The target was a diguanylate cyclase from Hyphomicrobiales, or possibly one domain of it: MPSHLDPFAAALHEEERKRLGLSETEIVELATAFRRFGFWRLDLGSGLFFASREIFEIFGMPFTEGPMNLIEVTSKIHPEDLAILMETFERSSSQRLGYHNTYRVRQETGYKLVRSVAKYRDKPESDAGEIVGITYECLDSWQPVTFSDD

The starting design was an 84-residue minibinder: DDEEDAILRFFKRNPKALINQFRYTLEAAAAKRAAGDPDPPPDDQIRIIKRMLRRLAKEMDYDDDEGQDEIRELDDLADEILAQ

The predicted pose of the binder on its target:
């Protein structure tokens, strides 16, 4: 019984979405509802990391419209998770891979669990590409459900 | 220390990207201090960047004159910020 996911197969099912009468906007609204959910972009040529307001909130950082402060962001990540996370970024950039990971982010007391899903994408006018992604807090604590286990 | 090592390892193949990240961070810090921000960036953060710039200069190819010049300029900017 296969239990694997095509990581980006959802884009291939546009006809099913339309058959059910759902817009792309409605899918995004539903997928991002009821949790802190943000978007980000790492420009591999410049090294600059840009993020939506929610990413700053997740990392407990004051919002800026400019790039995120790399030193501050990495200081919020649990030390045991940081090396693996940075290795994941390196592999994604060098091998042009999509990825997902779960890691601990510091909060006022202890750590919270967050999940990132990201992919590599080319830039038409640059030899370097970028990594784009989403990050959200794992907030299922009052309804622990395990349905997708194989 | 382990955080600095992880960052430097990630940028090993593109050290100019790290230089650029530090430039933006230092320039933003200088601008906030010049504007009289009541909660300026902490000196410890600037000192971490300064230390990492020094490590980067030692590990980069001395042939990269532009990169070495840029590191020197950023080190000077960090000193200027810390002197405030």
């Amino acid at each position: 019984m296969p239990s694997h996911l095509d990581p980006f197969a959802a884009a291939l099912h546009e006809e099913e979405r339309k058959r059910l009468g759902l817009s792309e906007t409605e899918i995004v609204e539903l997928a991002t509802a009821f949790r802190r959910f943000g978007f980000w972009r790492l420009d591999l040529g410049s090294g600059l990391f840009f993020a939506s307001r929610e990413i700053f909130e997740i990392f407990g950082m004051p919002f800026t419209e400019g790039p995120m402060n790399l030193i501050e962001v990495t200081s919020k990540i649990h030390p045991e998770d940081l090396a693996i996370l940075m290795e994941t970024f390196e592999r994604s950039s060098s091998q042009r891979l999509g990825y997902h990971n779960t890691y601990r982010v510091r909060q006022e007391t202890g750590y919270k669990l967050v999940r990132s899903v990201a992919k590599y994408r080319d830039k038409p006018e640059s030899d370097a590409g970028e990594i784009v992604g989403i990050t959200y807090e794992c907030l299922d604590s009052w309804q622990p459900v395990t349905f997708s286990d194989d | 220390d382990d955080e600095e090592d992880a960052i430097l390892r990630f940028f090993k193949r593109n050290p100019k990207a790290l230089i650029n990240q530090f430039r933006y961070t230092l320039e933003a810090a200088a601008a906030k201090r010049a504007a009289g921000d009541p909660d300026p960036p902490p000196d410890d953060q600037i000192r971490i960047i300064k230390r990492m710039l020094r490590r980067l200069a030692k590990e980069m190819d001395y042939d990269d004159d532009e990169g070495q010049d840029e590191i020197r300029e950023l080190d000077d900017l960090a000193d200027e910020i810390l002197a405030q």

The site combined a helical, largely nonpolar target surface (L70, I71, T74, L82, M86, F89), bordered by E90, with a stretch of strand and loop from L42 to L48. The binder's first helix lay against the helical surface, its second crossed the loop, and its third reached target N69 and I71. Nothing here was measured: all structures and effects were predicted. Each candidate was made from the best design so far, the incumbent, and compared with it.

## Candidate 1: Q21→M

Q21→M improved predicted affinity for the target. In the binder's second helix, glutamine had hydrogen-bonded to the backbone of target M68 and rested against L70. Methionine gave up that bond and settled against target G47 and I71, suggesting that this pocket rewarded a flexible, nonpolar side chain. The swap was kept.

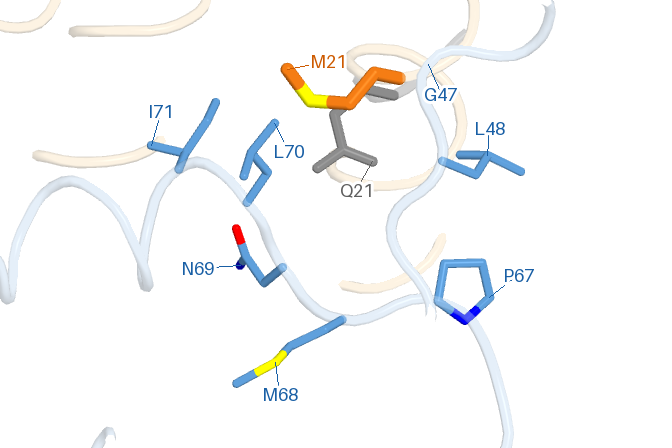
Q21→M near target G47, M68, L70 and I71, with the old side chain gray, the new one orange and target residues blue. Here and below, any dashes link polar atoms that lie close in one sampled model; some don't hold up in repeat predictions, and the text doesn't count them.

## Candidate 2: N20→A and M21→S

The binder with N20→A and M21→S was expected to bind far less avidly than the incumbent, and could not be placed reliably on the target. Alanine could not supply N20's hydrogen bond to the target S46 backbone, and serine was probably too small to replace methionine against G47 and I71. Either loss might have been responsible.

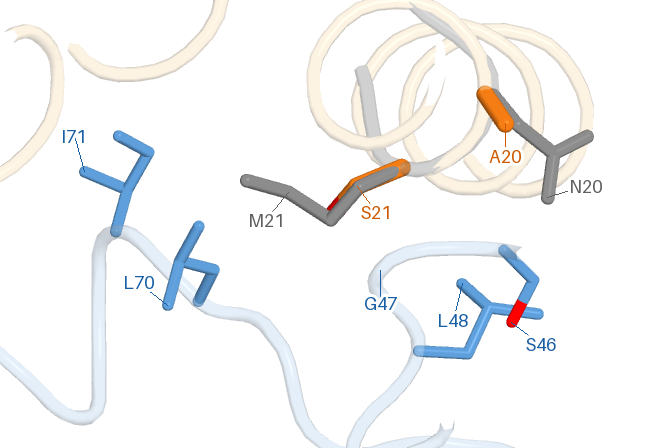
N20→A and M21→S beside target S46, G47, L70 and I71.

## Candidate 3: F10→E

Taken on its own, F10→E appeared to disfavor binding strongly, and the model found no trustworthy arrangement. The ring, in the first helix, had lain against target L42, F89 and E90. Glutamate would have put a charge among nonpolar groups and beside another acid, both likely to be costly.

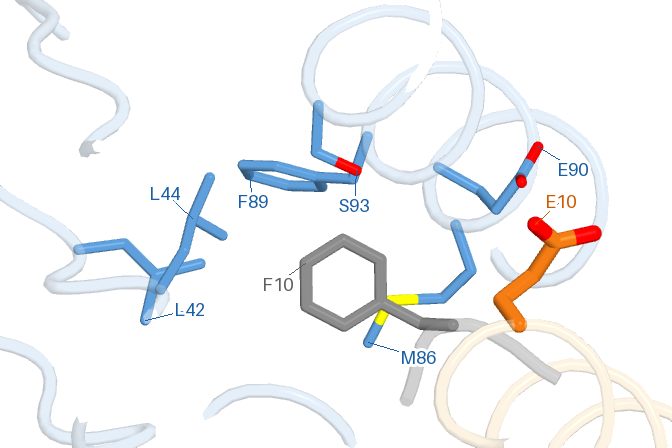
F10→E, laid onto the earlier design's pose, near target L42, F89 and E90.

## Candidate 4: R9→G and Y24→H

R9→G with Y24→H was a predicted improvement on the incumbent. Position 9, in the first helix, traded a glancing contact with target E90 for one with M86. In the second helix, the smaller histidine kept tyrosine's contact with target L48 but lost P67. Binder A6 and I7 gained contacts with target L82 and T74, respectively, so the first helix may have seated better. Both swaps were kept, though neither could be credited separately.

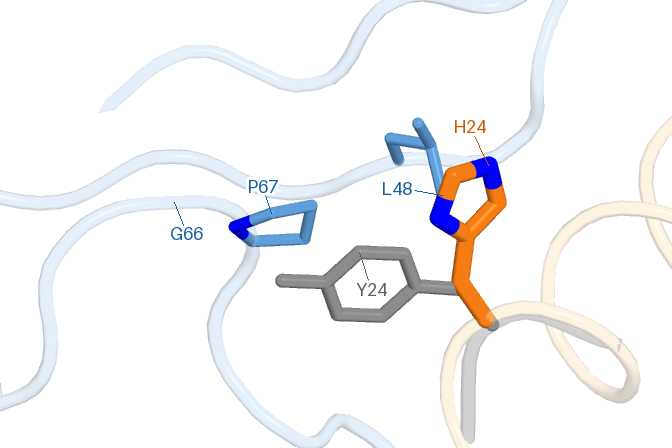
Y24→H beside target L48, G66 and P67.

## Candidate 5: A6→F and H24→I

When A6→F and H24→I were introduced, the modelled complex was about as tight as before. Phenylalanine extended the first helix's contact from target L82 to T74, L85 and M86, while isoleucine met L48 as histidine had. The added surface either contributed little or was offset at position 24. The incumbent stayed.

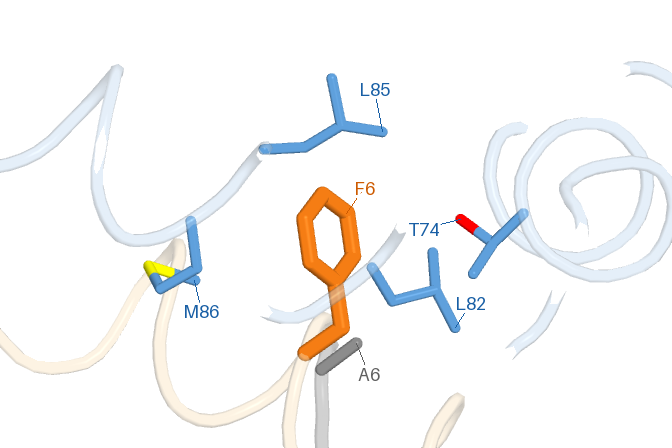
A6→F among target T74, L82, L85 and M86.

## Candidate 6: E3→P, F10→L and F22→H

According to the model, E3→P, F10→L and F22→H together likely diminished binding greatly. Proline still met target T74 and S75, but leucine retained F89 without M86, and histidine, in the second helix, only grazed I71. Hydrogen bonds from binder N20 to target S46 and binder Q45 to target N69 vanished, although N20 found the target G45 backbone. Losing the phenylalanines' nonpolar bulk was a plausible, unproven cause.

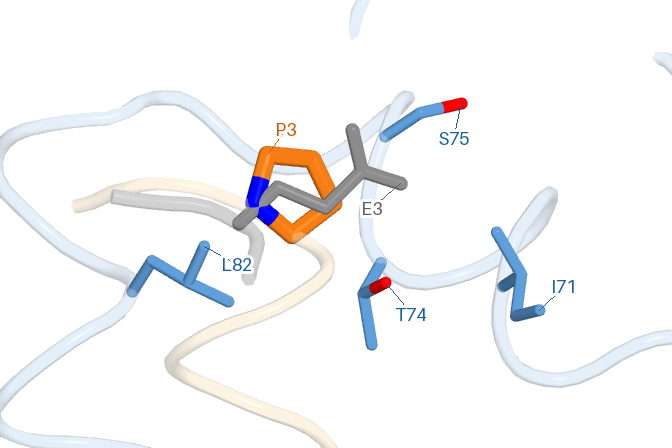
E3→P near target I71, T74, S75 and L82.

## Candidate 7: I7→S

I7→S sharply weakened predicted affinity, leaving the binder's position uncertain. Isoleucine, in the first helix, had leaned against target I71 and T74. The small, polar serine probably left that surface uncovered.

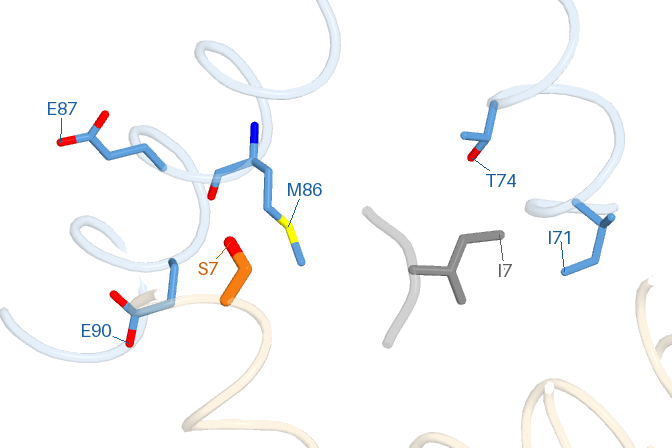
I7→S, laid onto the earlier design's pose, near target I71 and T74.

## Candidate 8: I7→V and M21→Q

With I7→V and M21→Q, the binder was expected to bind much less avidly than the incumbent, and no dependable complex emerged. Both residues had touched target I71, with methionine also covering G47 and L70. The starting design had docked with glutamine at 21, so shortening residue 7 may have compounded the reversal.

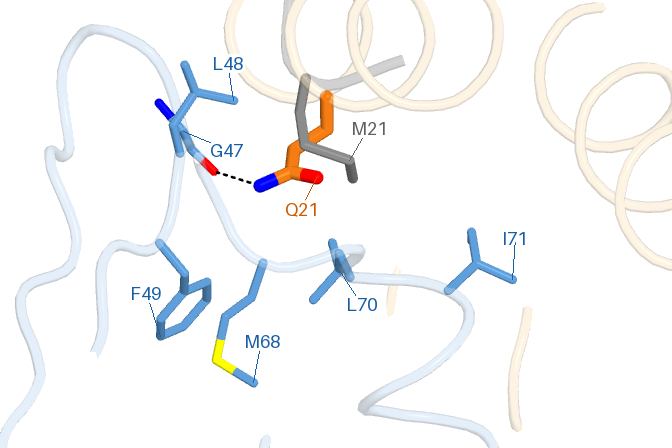
M21→Q near target G47, L70 and I71.

## Candidate 9: D5→E, I7→Y and F22→L

Taken together, D5→E, I7→Y and F22→L appeared binding-neutral in the model. Tyrosine kept target I71 and T74, added L70 and M86, and hydrogen-bonded to T74 and the L70 backbone. Leucine barely reached I71, and position 5 lost its faint contact with M86. Position 7 evidently had room for a ring, whose gains may have been cancelled at 22. The incumbent remained.

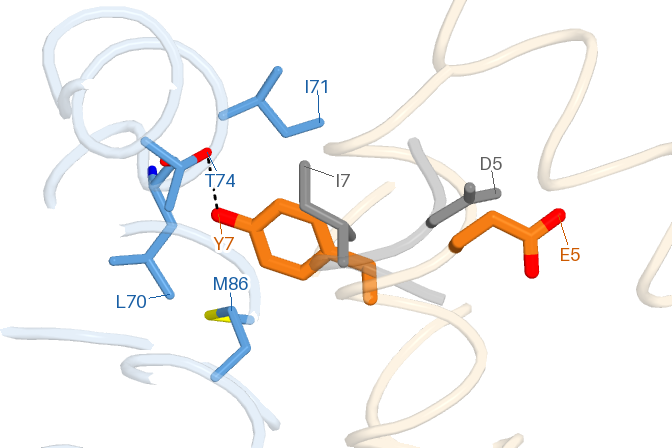
I7→Y and D5→E, with target L70, I71, T74 and M86.

## Candidate 10: K12→R

K12→R brought essentially no predicted change from the incumbent and was not kept. The swap preserved the charge of this binder loop residue, and neither side chain engaged the target consistently.

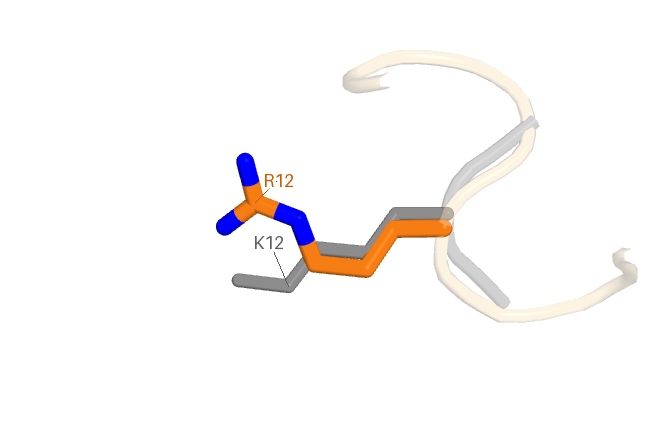
K12→R, with no target residue close enough to be drawn.

## Candidate 11: E3→Q, K12→R and E70→D

When E3→Q, K12→R and E70→D were introduced, the computed complex was tighter. Glutamate at 3 had rested against target T74 and S75; glutamine, whose amide can donate hydrogen bonds, bonded to T74 and the I71 backbone and touched S75 and L82. Arginine brushed target E90, while binder position 70, in the fourth helix, stayed off the interface. Since K12→R alone had made little difference, glutamine was the likeliest contributor, though it was not isolated. All three swaps were carried forward.

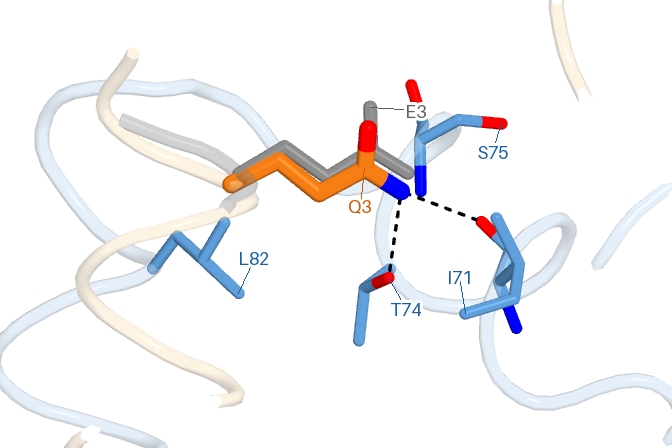
E3→Q beside target I71, T74, S75 and L82.

## Candidate 12: A6→F and I48→Q

From what the model showed, A6→F with I48→Q likely enhanced binding. Alanine had touched target L82 and M86; the ring also covered T74 and L85. In the third helix, glutamine grazed target I71, where isoleucine had lacked a lasting contact, and binder D2 gained target P79. Filling the nonpolar patch plausibly helped, but candidate 5 had made the same ring contacts without benefit, so the accompanying residues probably mattered. Both swaps were kept.

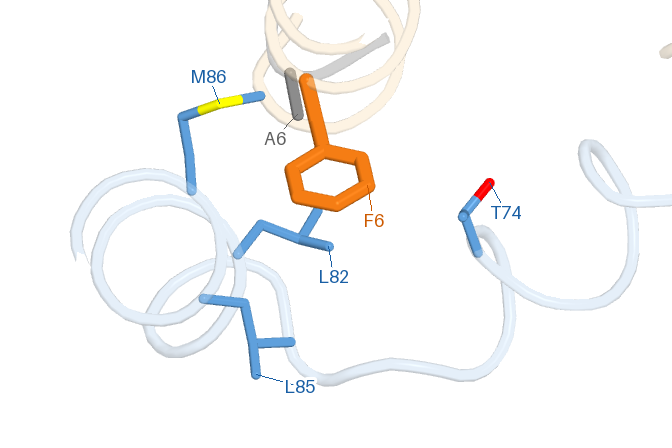
A6→F against target T74, L82, L85 and M86.

## Candidate 13: F10→N

F10→N weakened predicted affinity. Asparagine still touched target F89 but lost L42, and the binder's Q45 lost its hydrogen bond to target E72. A neutral amide seemed less disruptive than glutamate had been, yet a poor substitute for a large nonpolar ring.

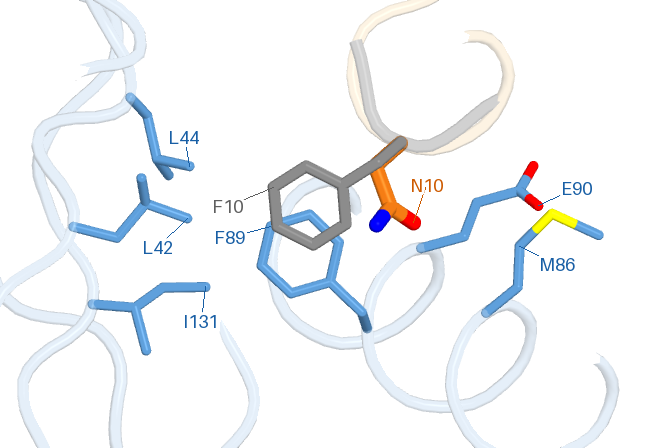
F10→N near target L42, M86 and F89.

## Candidate 14: N20→V and I49→S

The binder carrying N20→V and I49→S was expected to bind far less avidly than the incumbent. Valine touched target L48 but forfeited the hydrogen bond to the S46 backbone. Serine, in the third helix, kept only a trace of isoleucine's contact with target I71. As in candidate 2, the loss of N20 could not be separated from reduced cover over I71.

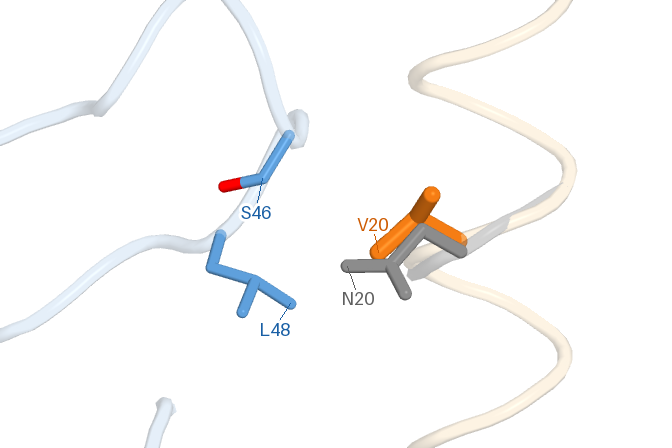
N20→V beside target S46 and L48.

## Candidate 15: I7→T

By itself, I7→T appeared to disfavor binding in the model. Threonine only skimmed target I71 and T74, while binder Q3 lost its hydrogen bond to T74 and binder M21 lost target L70. Threonine kept isoleucine's branching but apparently lacked sufficient nonpolar bulk.

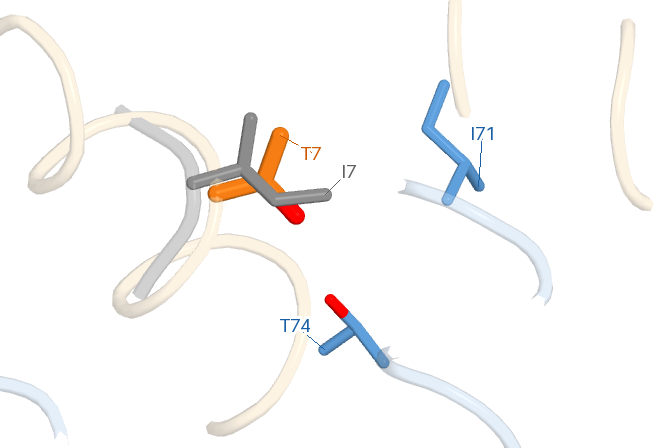
I7→T beside target I71 and T74.

## Candidate 16: K32→H

K32→H represented no appreciable predicted change from the incumbent, which was retained. Lysine, in the second helix, had only brushed target T64, and histidine made no persistent contact. The position seemed peripheral.

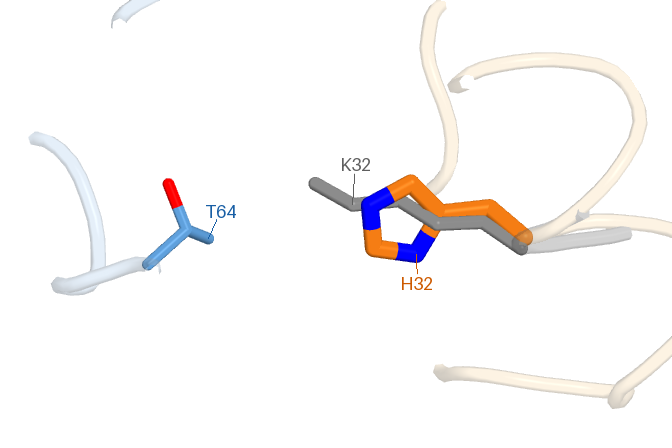
K32→H near target T64.

## Candidate 17: A17→P

When A17→P was introduced, the predicted complex was much weaker. Alanine, early in the second helix, had lightly touched the target from L44 to G47; proline pressed against G47 alone. Its rigid ring may have disturbed the helix or its close approach to the loop, although the contacts did not establish why the loss was so large.

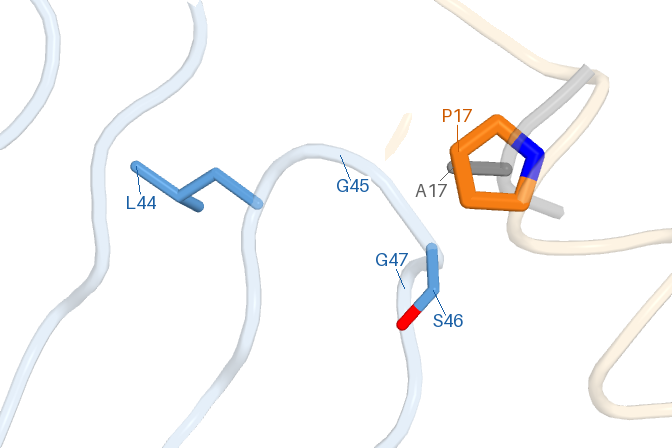
A17→P beside target L44, G45, S46 and G47.

## Candidate 18: Q3→Y and M52→R

The model indicated that Q3→Y with M52→R likely diminished binding severely, and gave no credible placement. Tyrosine probably could not reproduce glutamine's hydrogen bonds to target I71 and T74. Arginine brought a charge to the third helix where methionine had touched the nonpolar I71. Either swap could have sufficed.

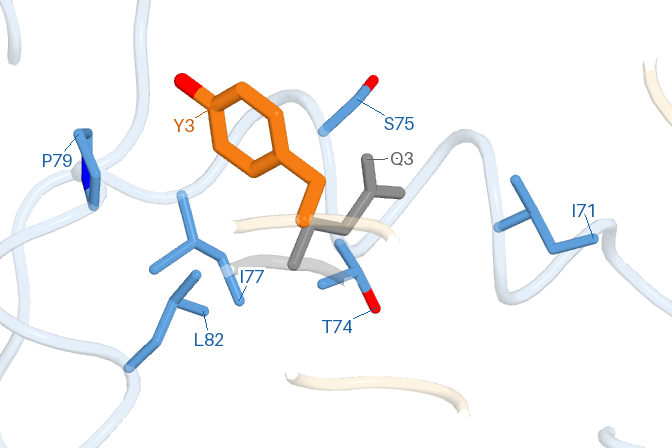
Q3→Y near target I71, T74, S75 and L82.

## What the predictions favored

The best design was candidate 12: DDQEDFILGFFRRNPKALINMFRHTLEAAAAKRAAGDPDPPPDDQIRQIKRMLRRLAKEMDYDDDEGQDDIRELDDLADEILAQ

It carried E3→Q, A6→F, R9→G, K12→R, Q21→M, Y24→H, I48→Q and E70→D. It was predicted to bind far better than the start, with a confidently modelled interface in which binder R12 formed a salt bridge with target E90.

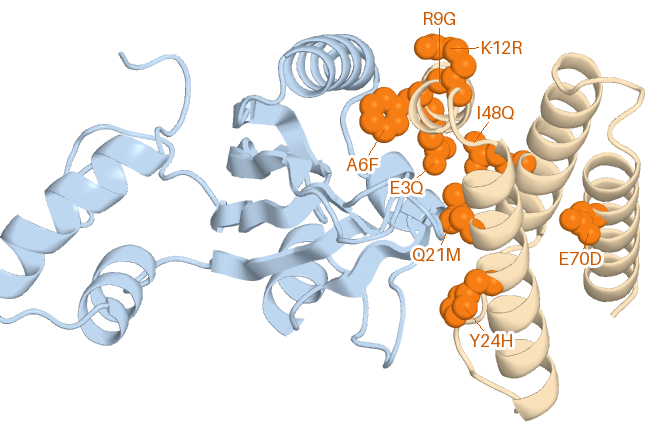
The final complex, with the target pale blue, the binder pale orange and side chains that differ from the start as orange spheres.

The predictions favored substantial nonpolar side chains at the center: binder F10 against target L42 and F89, and binder I7 and M21 around target I71. With less certainty, they favored further cover of I71 by binder F22, I49 and M52, and binder F6 over target L82, L85 and M86. At the edges, the best design used amides: binder Q3 bonded to target T74 and the I71 backbone, N14 and N20 to the target's L44 and S46 backbones, and Q45 to target N69 and E72. Binder position 32 tolerated a swap, as did 12. The predictions argued against small polar residues at binder position 7, polar or acidic residues at 10, proline at 17, and combinations that removed an edge hydrogen bond while thinning the nonpolar cover over target I71.